User: The target is the chemotaxis protein CheW from Alphaproteobacteria: MTATSELKSASEAEAPAKGGVPLQFISFRVGQEEYAIDIMSVREIKGWTETTELPNQPEFVRGVVNLRGTIVPIFDLGCRFGLGLTKATPTHVVIIVAVNERTIGLLVDAVSDILDVQSDEIKPVPDVDRTIGSEFLAGIIAAQDGMVVLLSLQNLLSRQVIGETSAVAA

My starting antibody Fv is: VH: QVQLVQSGAEVKKPGESVKVSCKASGYTFTRSTYHWVRQAPGQGLEWMGWIDPKKDTPQYNEKFKGRVTITADKSTSTAYMELSSLRSEDTAVYYCARTHLIFSYWGQGTTVTVSS VL: DIQMTQSPSSLSASVGDRVTITCKASQNIDDKLAWYQQKPGKAPKLLISSATILQSGVPSRFSGSGSGTDFTLTISSLQPEDFATYFCQQDETDTWTFGQGTKVEIK

Folding the sequences together gives this model.
């Protein structure tokens, strides 16, 4: 429908400065590591509340919540990355994200900051073995307090993961 | 780093107008909303209104409708608040606040003194 | 308009005390409640968003709880730098409404 070529769809980016296109991410902590996702995909950020569990789901699918009439599945990112089921407390956070027509919540330990970086500041992920969740890694951003690992929401929300939650929506 | 820098202090007489600026940096201007809040000496915080610069549509507290104009200039990443027909009770510190998601950033404040 | 009522208007406490401030909304605002700290001559500083989410850099002795109409800010062990005025603020609608503030003084 829209001829949103990659460059044209970035209407809030002014003229590209030397160093690429300005990009913005939200950073958050899971376990001992900092991760980031595209802030454009974030709809809402809420404190952790208990979910309604679903039968026959992977362990990292914590359940669903009713968000103003929309049933939103909650994914435990720590569990997805092999850290075991998160022992969630009121200080834990759920980041509500939307990619394409799908909305999910990401359970994380805490939200940190907004990162404003140029696209050429994003470094490739080092060649590593098949660690849990490695397919979700999209790059590395150097920040003042260390490195932040950029996640691919597209890969995180792949058909396999999303398909399991579609059966609940009615 | 996100910053909001406001214009300097103003001394005005009753009946005049004041226009306060709020320059935003460190984050895309149009991805936030900009609120104006004032605080009279020894008083609490009073919301005046806000603007979404992407839609260029302000909304005002009814108390100030007719006297307040809130605008945004995308080309300079600056929000503005103009208060007309000033009265002595408009003496206050005027703050701009930038919000997106759970984040809220405040300017340093602009003291406006209205005295005869 | 949504009215926000804070309690108490002021309190005196000693270093190390647990301090509790409450905020009541005139209607359901879900979790759309923020807490701010303001020291004299300074802009308000955001402490907590969405009723419970602690902002980065804010000491863990601060916590928020509640949803709907009743909200609480707790300082688990008051420190000398915590004497200030605290405000709650709702943003459930496109408008903002602040509580009247709670001044916390150290005995």
């Amino acid at each position: 429908m829209t001829a949103t070529s990659e460059l044209k769809s970035a209407s809030e980016a002014e003229a590209p400065a030397k160093g690429g296109v300005p990009l913005q991410f939200i950073s958050f902590r899971v376990g001992q590591e900092e991760y980031a996702i595209d802030i454009m995909s974030v709809r809402e950020i809420k404190g952790w509340t208990e979910t309604t569990e679903l039968p026959n789901q992977p362990e990292f699918v914590r359940g669903v919540v009713n968000l103003r009439g929309t049933i939103v599945p909650i994914f435990d990112l720590g569990c997805r990355f092999g850290l075991g089921l998160t022992k969630a407390t009121p200080t834990h956070v759920v980041i509500i994200v939307a990619v394409n027509e799908r909305t999910i919540g990401l359970l994380v330990d805490a939200v940190s900051d907004i990162l404003d970086v140029q696209s050429d500041e994003i470094k490739p992920v080092p060649d590593v073995d098949r660690t849990i969740g490695s397919e979700f890694l999209a790059g590395i951003i150097a920040a003042q307090d260390g490195m932040v690992v950029l996640l691919s929401l597209q890969n995180l929300l792949s058909r396999q993961v999303i398909g399991e939650t579609s059966a609940v929506a009615a | 780093q996100v910053q909001l820098v406001q214009s300097g202090a103003e001394v005005k007489k009753p009946g005049e107008s004041v226009k306060v600026s709020c320059k935003a940096s460190g984050y895309t201007f149009t991805r936030s909303t900009y609120h104006w809040v004032r605080q009279a000496p020894g008083q609490g915080l009073e919301w005046m209104g806000w603007i979404d610069p992407k839609k260029d549509t302000p909304q005002y507290n009814e108390k100030f409708k007719g006297r307040v104009t809130i605008t945004a200039d995308k080309s300079t990443s600056t929000a503005y608040m103009e208060l007309s027909s000033l009265r002595s009770e408009d003496t206050a510190v005027y703050y701009c606040a930038r919000t997106h998601l759970i984040f809220s950033y405040w300017g340093q404040g602009t003291t406006v003194t209205v005295s005869s | 308009d949504i009215q926000m009522t804070q309690s108490p208007s002021s309190l005196s406490a000693s270093v190390g005390d647990r301090v509790t401030i409450t905020c009541k909304a005139s209607q359901n605002i879900d979790d759309k409640l923020a807490w701010y700290q303001q020291k004299p001559g300074k802009a308000p500083k955001l402490l907590i968003s969405s009723a419970t989410i602690l902002q980065s850099g804010v000491p863990s002795r601060f916590s928020g709880s509640g949803s709907g109409t009743d909200f609480t800010l707790t300082i688990s062990s008051l420190q000398p730098e915590d004497f200030a005025t605290y405000f709650c603020q709702q943003d459930e609608t496109d408008t903002w409404t602040f509580g009247q503030g709670t001044k916390v003084e150290i005995k």

Where do they meet?

Expert: Mostly along CheW's strands. All structures and outcomes here are computed predictions, not assay results. HC and LC mark the antibody's heavy and light chains, unmarked residues are CheW's, and numbering is sequential along each chain.

HC Leu101, HC Ile102 and HC Phe103 in CDR-H3 cover a hydrophobic patch including Ile26, Ile39, Ile45, Val111 and Ile114. CDR-H1 meets Gln24, CDR-L1 pairs with the charged Glu44 and Lys46, and CDR-L2 reaches Val93.

User: Does HC R31T with HC I102W strengthen or weaken the complex?

Expert: It weakens it greatly, by prediction. HC Arg31 forms a salt bridge with Glu12 and a hydrogen bond with Gln24, while HC Ile102 sits against Ile45 and Val111. Tryptophan may be too bulky there, but the mutant cannot be placed reliably, so the cause is uncertain.

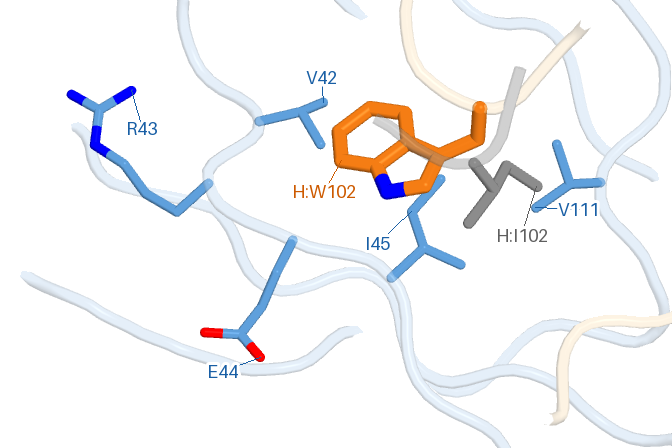
HC I102W near Ile45 and Val111, with the old side chain gray, the new one orange and target residues blue. In every panel, a dashed line is a polar contact in that particular model; only those that persist from model to model count as bonds in the text.

User: What is your estimate for HC R31Y with HC F103L?

Expert: Much weaker predicted binding. HC Tyr31 touches Gln24 and Met40 but lacks arginine's salt bridge and hydrogen bond. HC Leu103 keeps Asp113 and Ile114 but loses Ile26 and Val111. Both polar and hydrophobic losses probably matter.

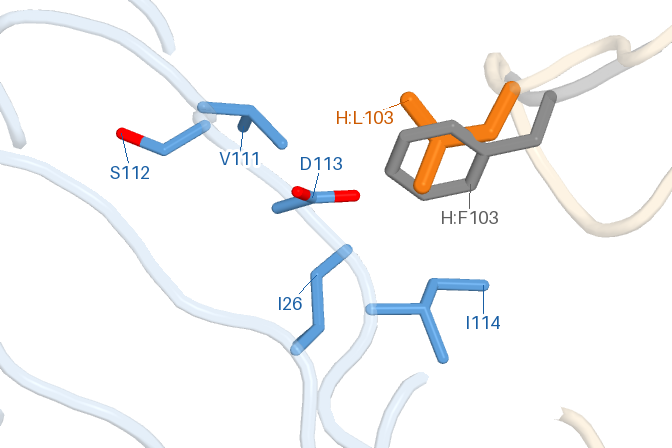
HC F103L with Ile26, Val111, Asp113 and Ile114.

User: Is the mutant with HC H100E and LC S50L going to bind worse?

Expert: Yes, worse in the model. HC residue 100 trades Ile39 for Ile114, LC Leu50 only grazes Ile45 and Lys46, and LC Asp31 loses its salt bridge to Lys46, which may explain the decline.

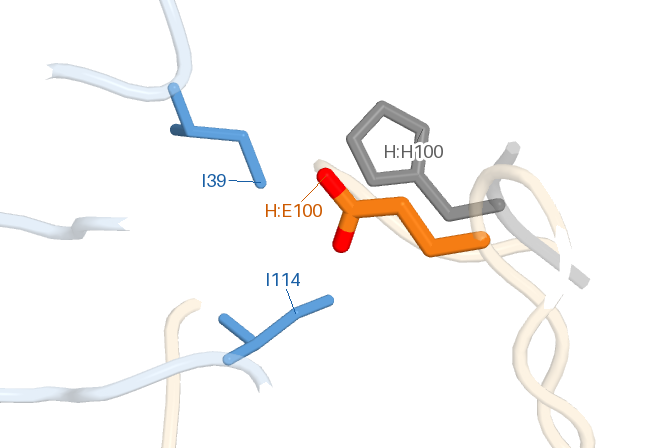
HC H100E with Ile39 and Ile114.

User: Does HC Y27N with LC K32R outperform the best design so far?

Expert: No, they are predicted to perform alike. HC Asn27 touches Pro22 instead of Gln24 and Ile114. LC Arg32 loses the Glu44 salt bridge but also avoids the positive Lys46, so those effects may cancel.

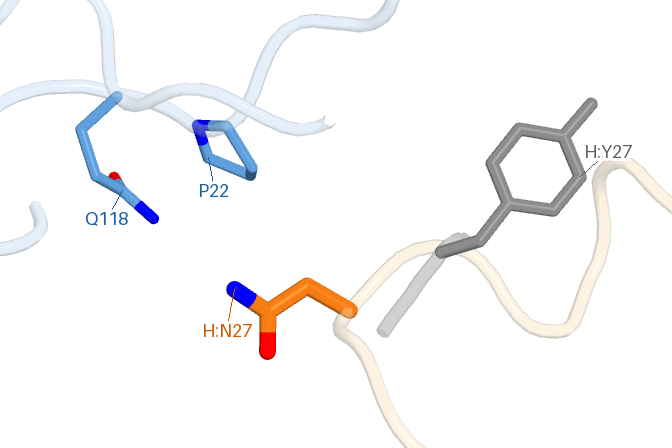
HC Y27N near Pro22 and Gln118, with the old binder overlaid on the new pose.

User: Is binding gained or reduced with HC I102V and HC Y105D?

Expert: Neither; predicted binding is about unchanged. The shorter HC Val102 keeps Ile45 but loses Val111, and HC Asp105 gives up tyrosine's faint contact with Asp113 and Ile114. Those contacts seem dispensable.

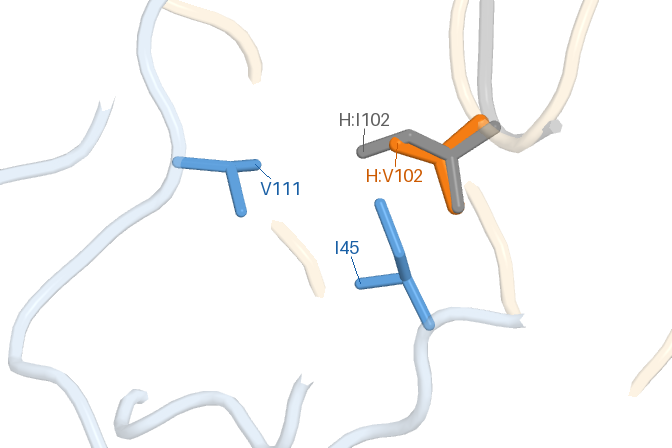
HC I102V with Ile45 and Val111.

User: Does HC F103L with HC Y105H strengthen or weaken the complex?

Expert: It weakens the modelled complex. HC Leu103 again loses Ile26 and Val111, and HC His105 makes no lasting contact. Since the previous mutant tolerates losing HC Tyr105, leucine's shorter reach is the likelier cause.

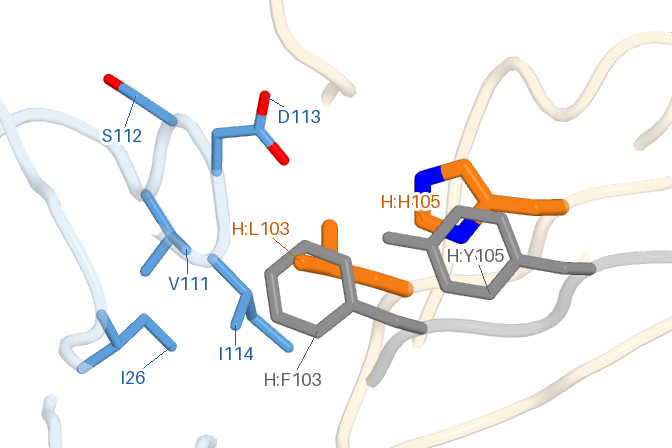
HC F103L and HC Y105H with Ile26, Val111, Asp113 and Ile114.

User: Would you estimate that LC Q55M with LC T95S strengthens, weakens or preserves binding?

Expert: Strengthens, by this prediction, and both mutations carry forward into the best design so far. Neither position holds onto CheW before or after, so the contacts do not explain the gain.

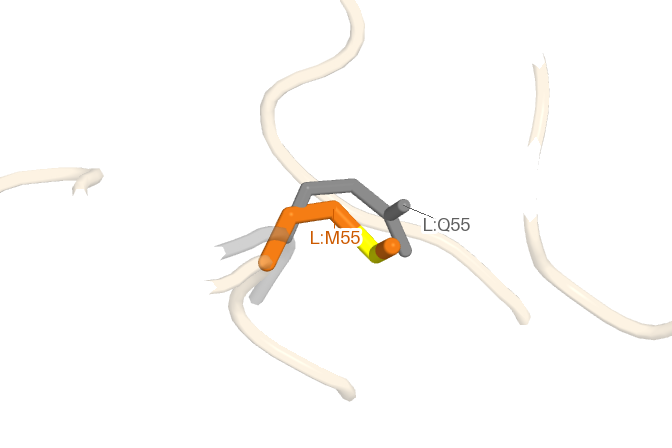
LC Q55M, with no target residue close enough to draw.

User: Is the mutant with LC E92F and LC S95Y going to bind worse?

Expert: No, it is expected to bind about equally. These CDR-L3 positions have no stable contact with CheW either way, so the aromatic rings apparently find nothing to cover.

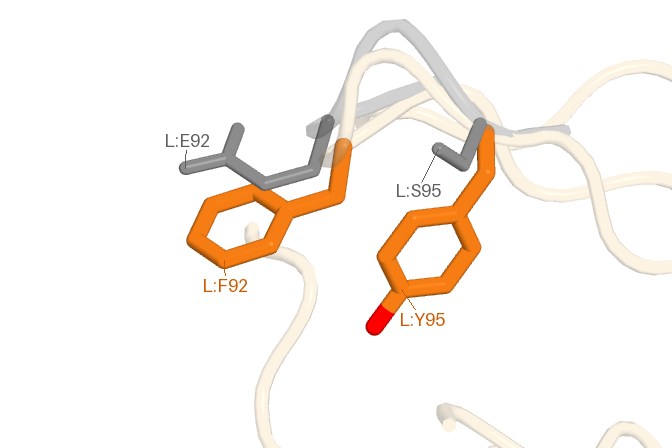
LC E92F and LC S95Y, with no target residue in drawing range.

User: Does HC R31H with HC S32Y outperform the best design so far?

Expert: Yes, it is predicted to, and both mutations are kept. HC His31 still touches Gln24 but gives up arginine's hydrogen bond and Met40 contact. Where serine has no steady partner, HC Tyr32 lies against Ile114 and hydrogen-bonds to Gln24 and Asp116. Its ring and hydroxyl plausibly suit this mixed surface, though neither mutation is tested alone.

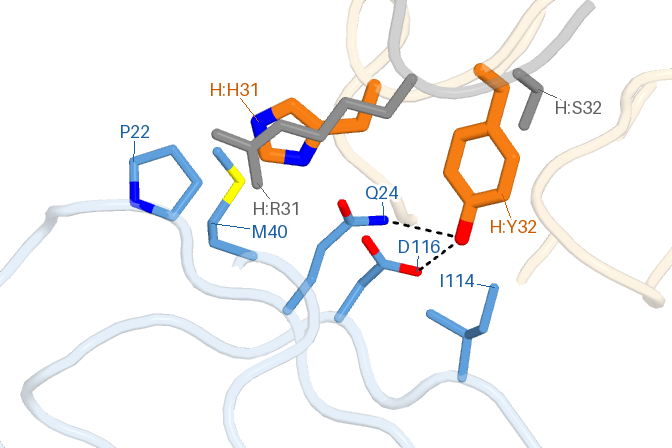
HC R31H and HC S32Y with Gln24, Met40, Ile114 and Asp116.

User: Is binding gained or reduced with LC D31E and LC T52S?

Expert: Reduced, as computed. The longer LC Glu31 keeps the Lys46 salt bridge but lies near the negative Glu44, and LC Lys32 loses its own bridge to Glu44. LC Ser52 merely brushes Pro90, much like threonine, so disturbed charge pairing seems the likelier cause.

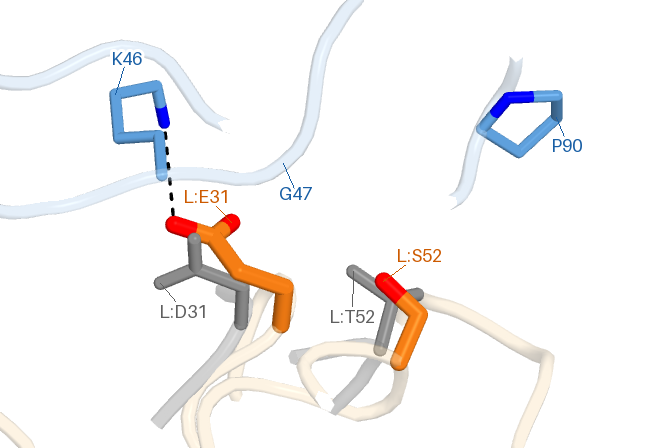
LC D31E and LC T52S with Lys46, Gly47 and Pro90.

User: Does HC H100K with LC I53V strengthen or weaken the complex?

Expert: It strengthens the predicted complex, and both mutations carry forward. HC Lys100 keeps histidine's contacts with Ile39 and Ile114 and adds a hydrogen bond to Gln24, as suits a long carbon chain with a polar tip. LC Val53 retains Lys46 and Val93 while releasing Ile45 and Gly47. Either mutation could account for the gain.

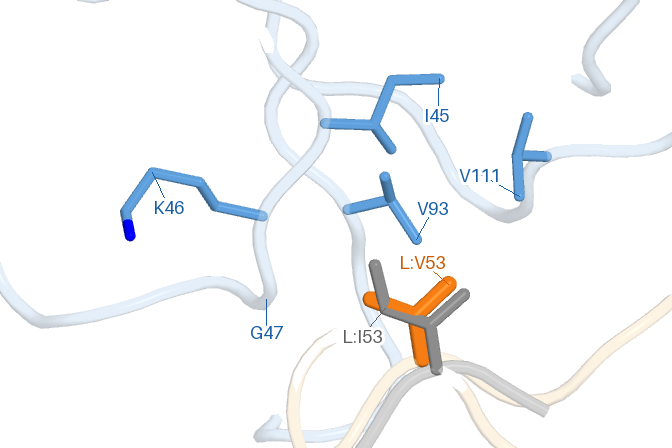
LC I53V with Ile45, Lys46, Gly47 and Val93.

User: What is your estimate for HC Y27F with HC Y32R?

Expert: Weaker binding, by prediction. HC Phe27 has only slight contact left with Asp116. HC Arg32 gains a salt bridge to Asp116 but loses tyrosine's Gln24 hydrogen bond and Ile114 packing. The charge pair apparently cannot repay these losses.

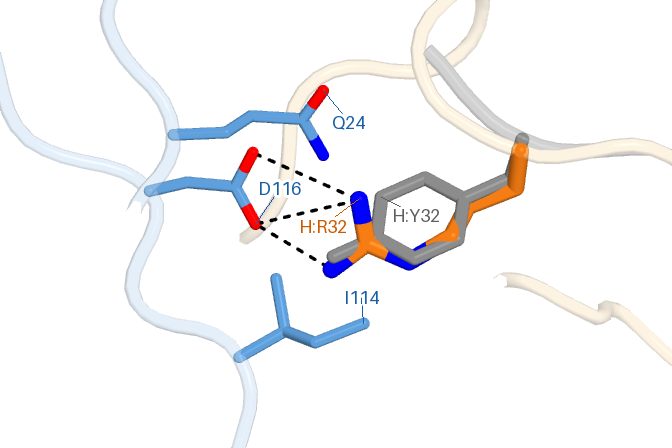
HC Y32R with Gln24, Ile114 and Asp116.

User: Is the mutant with HC F103M and LC L54A going to bind worse?

Expert: No, about equally in the model. HC Met103 keeps Asp113 and Ile114 and trades Ser112 for Val111, perhaps because flexible methionine reaches where branched leucine cannot. LC residue 54 only skims Val111 either way.

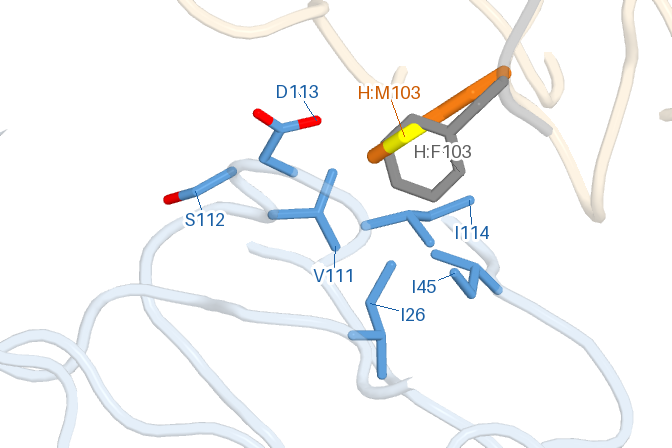
HC F103M with Val111, Ser112, Asp113 and Ile114.

User: Does LC T52Y with LC V53L outperform the best design so far?

Expert: No, it is predicted to underperform. LC Tyr52 rests more fully on Pro90 and LC Leu53 adds Ile45, but HC Leu101 exchanges Ile26 for Ile45. Extra bulk in CDR-L2 may disturb the seating of CDR-H3.

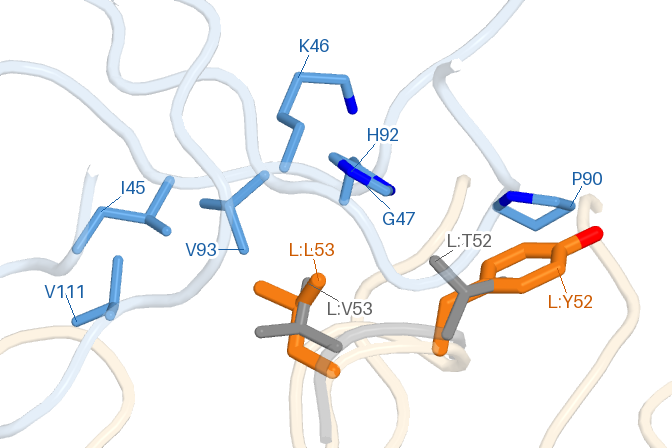
LC V53L and LC T52Y with Ile45, Lys46, Pro90 and Val93.

User: Is binding gained or reduced with HC P58K and LC D94E?

Expert: Neither; computed binding stays about the same. Neither position engages CheW steadily before or after, which fits that result.

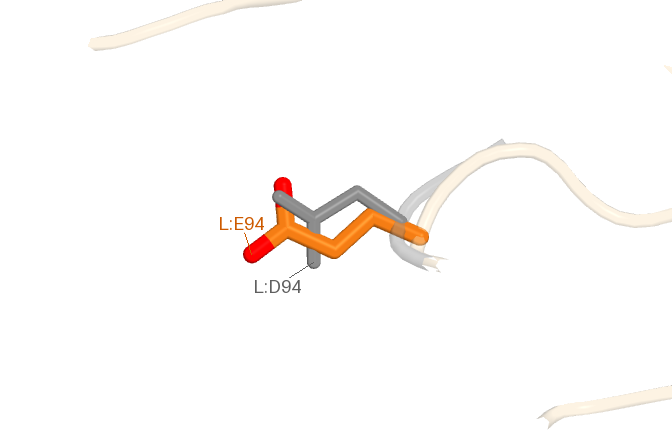
LC D94E, with no target residue near enough to show.

User: Does LC K32F with LC V53L strengthen or weaken the complex?

Expert: It is expected to weaken it. The uncharged LC Phe32 cannot keep the Glu44 salt bridge, and LC Leu53 adds Ile45 and Gly47. The antibody shifts, and HC Leu101 again loses Ile26. That recurrence casts suspicion on LC Leu53 without isolating it.

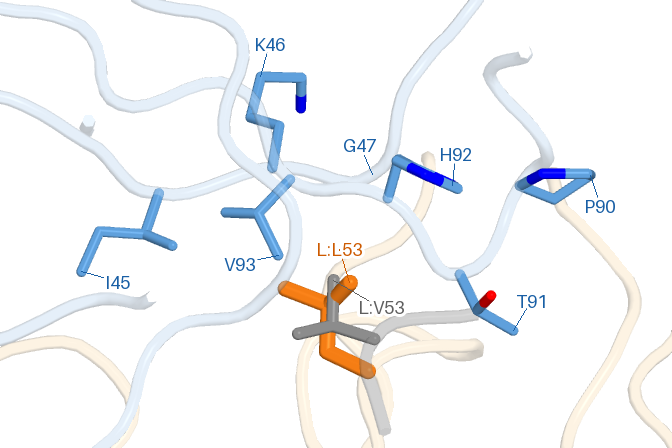
LC V53L with Ile45, Lys46, Gly47 and Val93.

User: Would you estimate that HC H31T with LC V53W strengthens, weakens or preserves binding?

Expert: Weakens it greatly, by this prediction. HC Thr31 replaces packing against Pro22 and Gln24 with a Gln24 hydrogen bond, and LC Trp53 spreads onto Ile45 and Gly47. The antibody moves, and although HC Arg98 gains a salt bridge to Asp116, HC Tyr32 and HC Lys100 lose their hydrogen bonds to Gln24. The large ring may be levering the interface out of place.

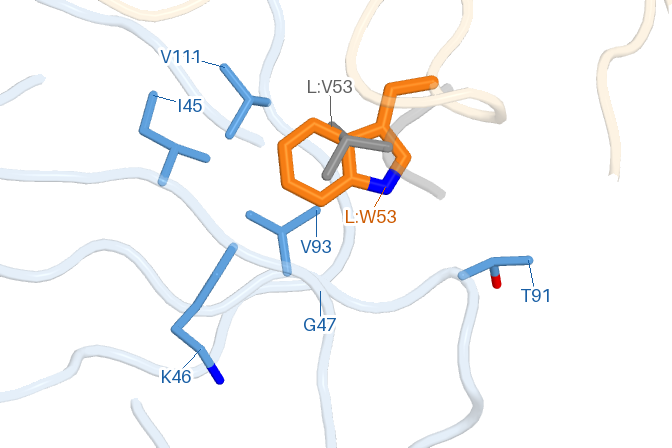
LC V53W with Ile45, Lys46, Gly47 and Val93.

User: Which design is best overall?

Expert: The one carrying HC R31H, S32Y and H100K with LC I53V, Q55M and T95S. It is predicted to bind far better than the start, with a confidently modelled interface: VH: QVQLVQSGAEVKKPGESVKVSCKASGYTFTHYTYHWVRQAPGQGLEWMGWIDPKKDTPQYNEKFKGRVTITADKSTSTAYMELSSLRSEDTAVYYCARTKLIFSYWGQGTTVTVSS VL: DIQMTQSPSSLSASVGDRVTITCKASQNIDDKLAWYQQKPGKAPKLLISSATVLMSGVPSRFSGSGSGTDFTLTISSLQPEDFATYFCQQDETDSWTFGQGTKVEIK

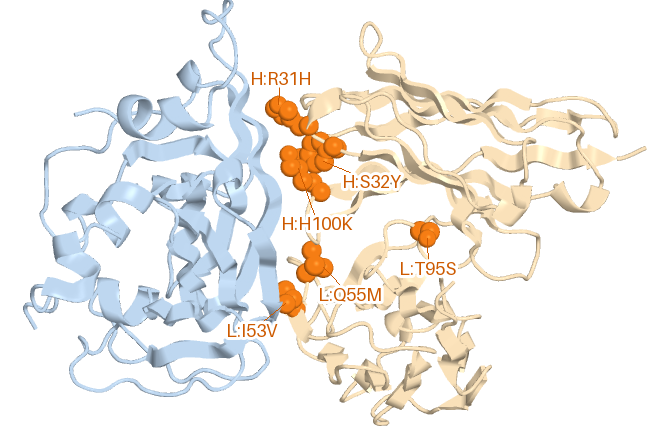
The final complex, with CheW pale blue, the antibody pale orange and side chains that differ from the start as orange spheres.

User: What does this target want from a binder?

Expert: The predictions favor a hydrophobic CDR-H3 center, with HC Leu101 against Ile26, Ile39 and Val42, isoleucine or valine at HC 102 against Ile45, and phenylalanine or methionine at HC 103 against Ile114. Beside it, they favor side chains that both pack and hydrogen-bond: HC Tyr32 reaching Gln24 and Asp116, and HC Lys100 reaching Gln24. They also favor LC Asp31 and LC Lys32 opposite Lys46 and Glu44, and a compact LC Val53 against Val93.

Because the mutations come in pairs, single-position lessons remain inferences. The predictions argue against leucine at HC 103, tryptophan at HC 102, arginine at HC 32, glutamate at LC 31, and leucine or tryptophan at LC 53, where added local contact comes with losses elsewhere in the interface.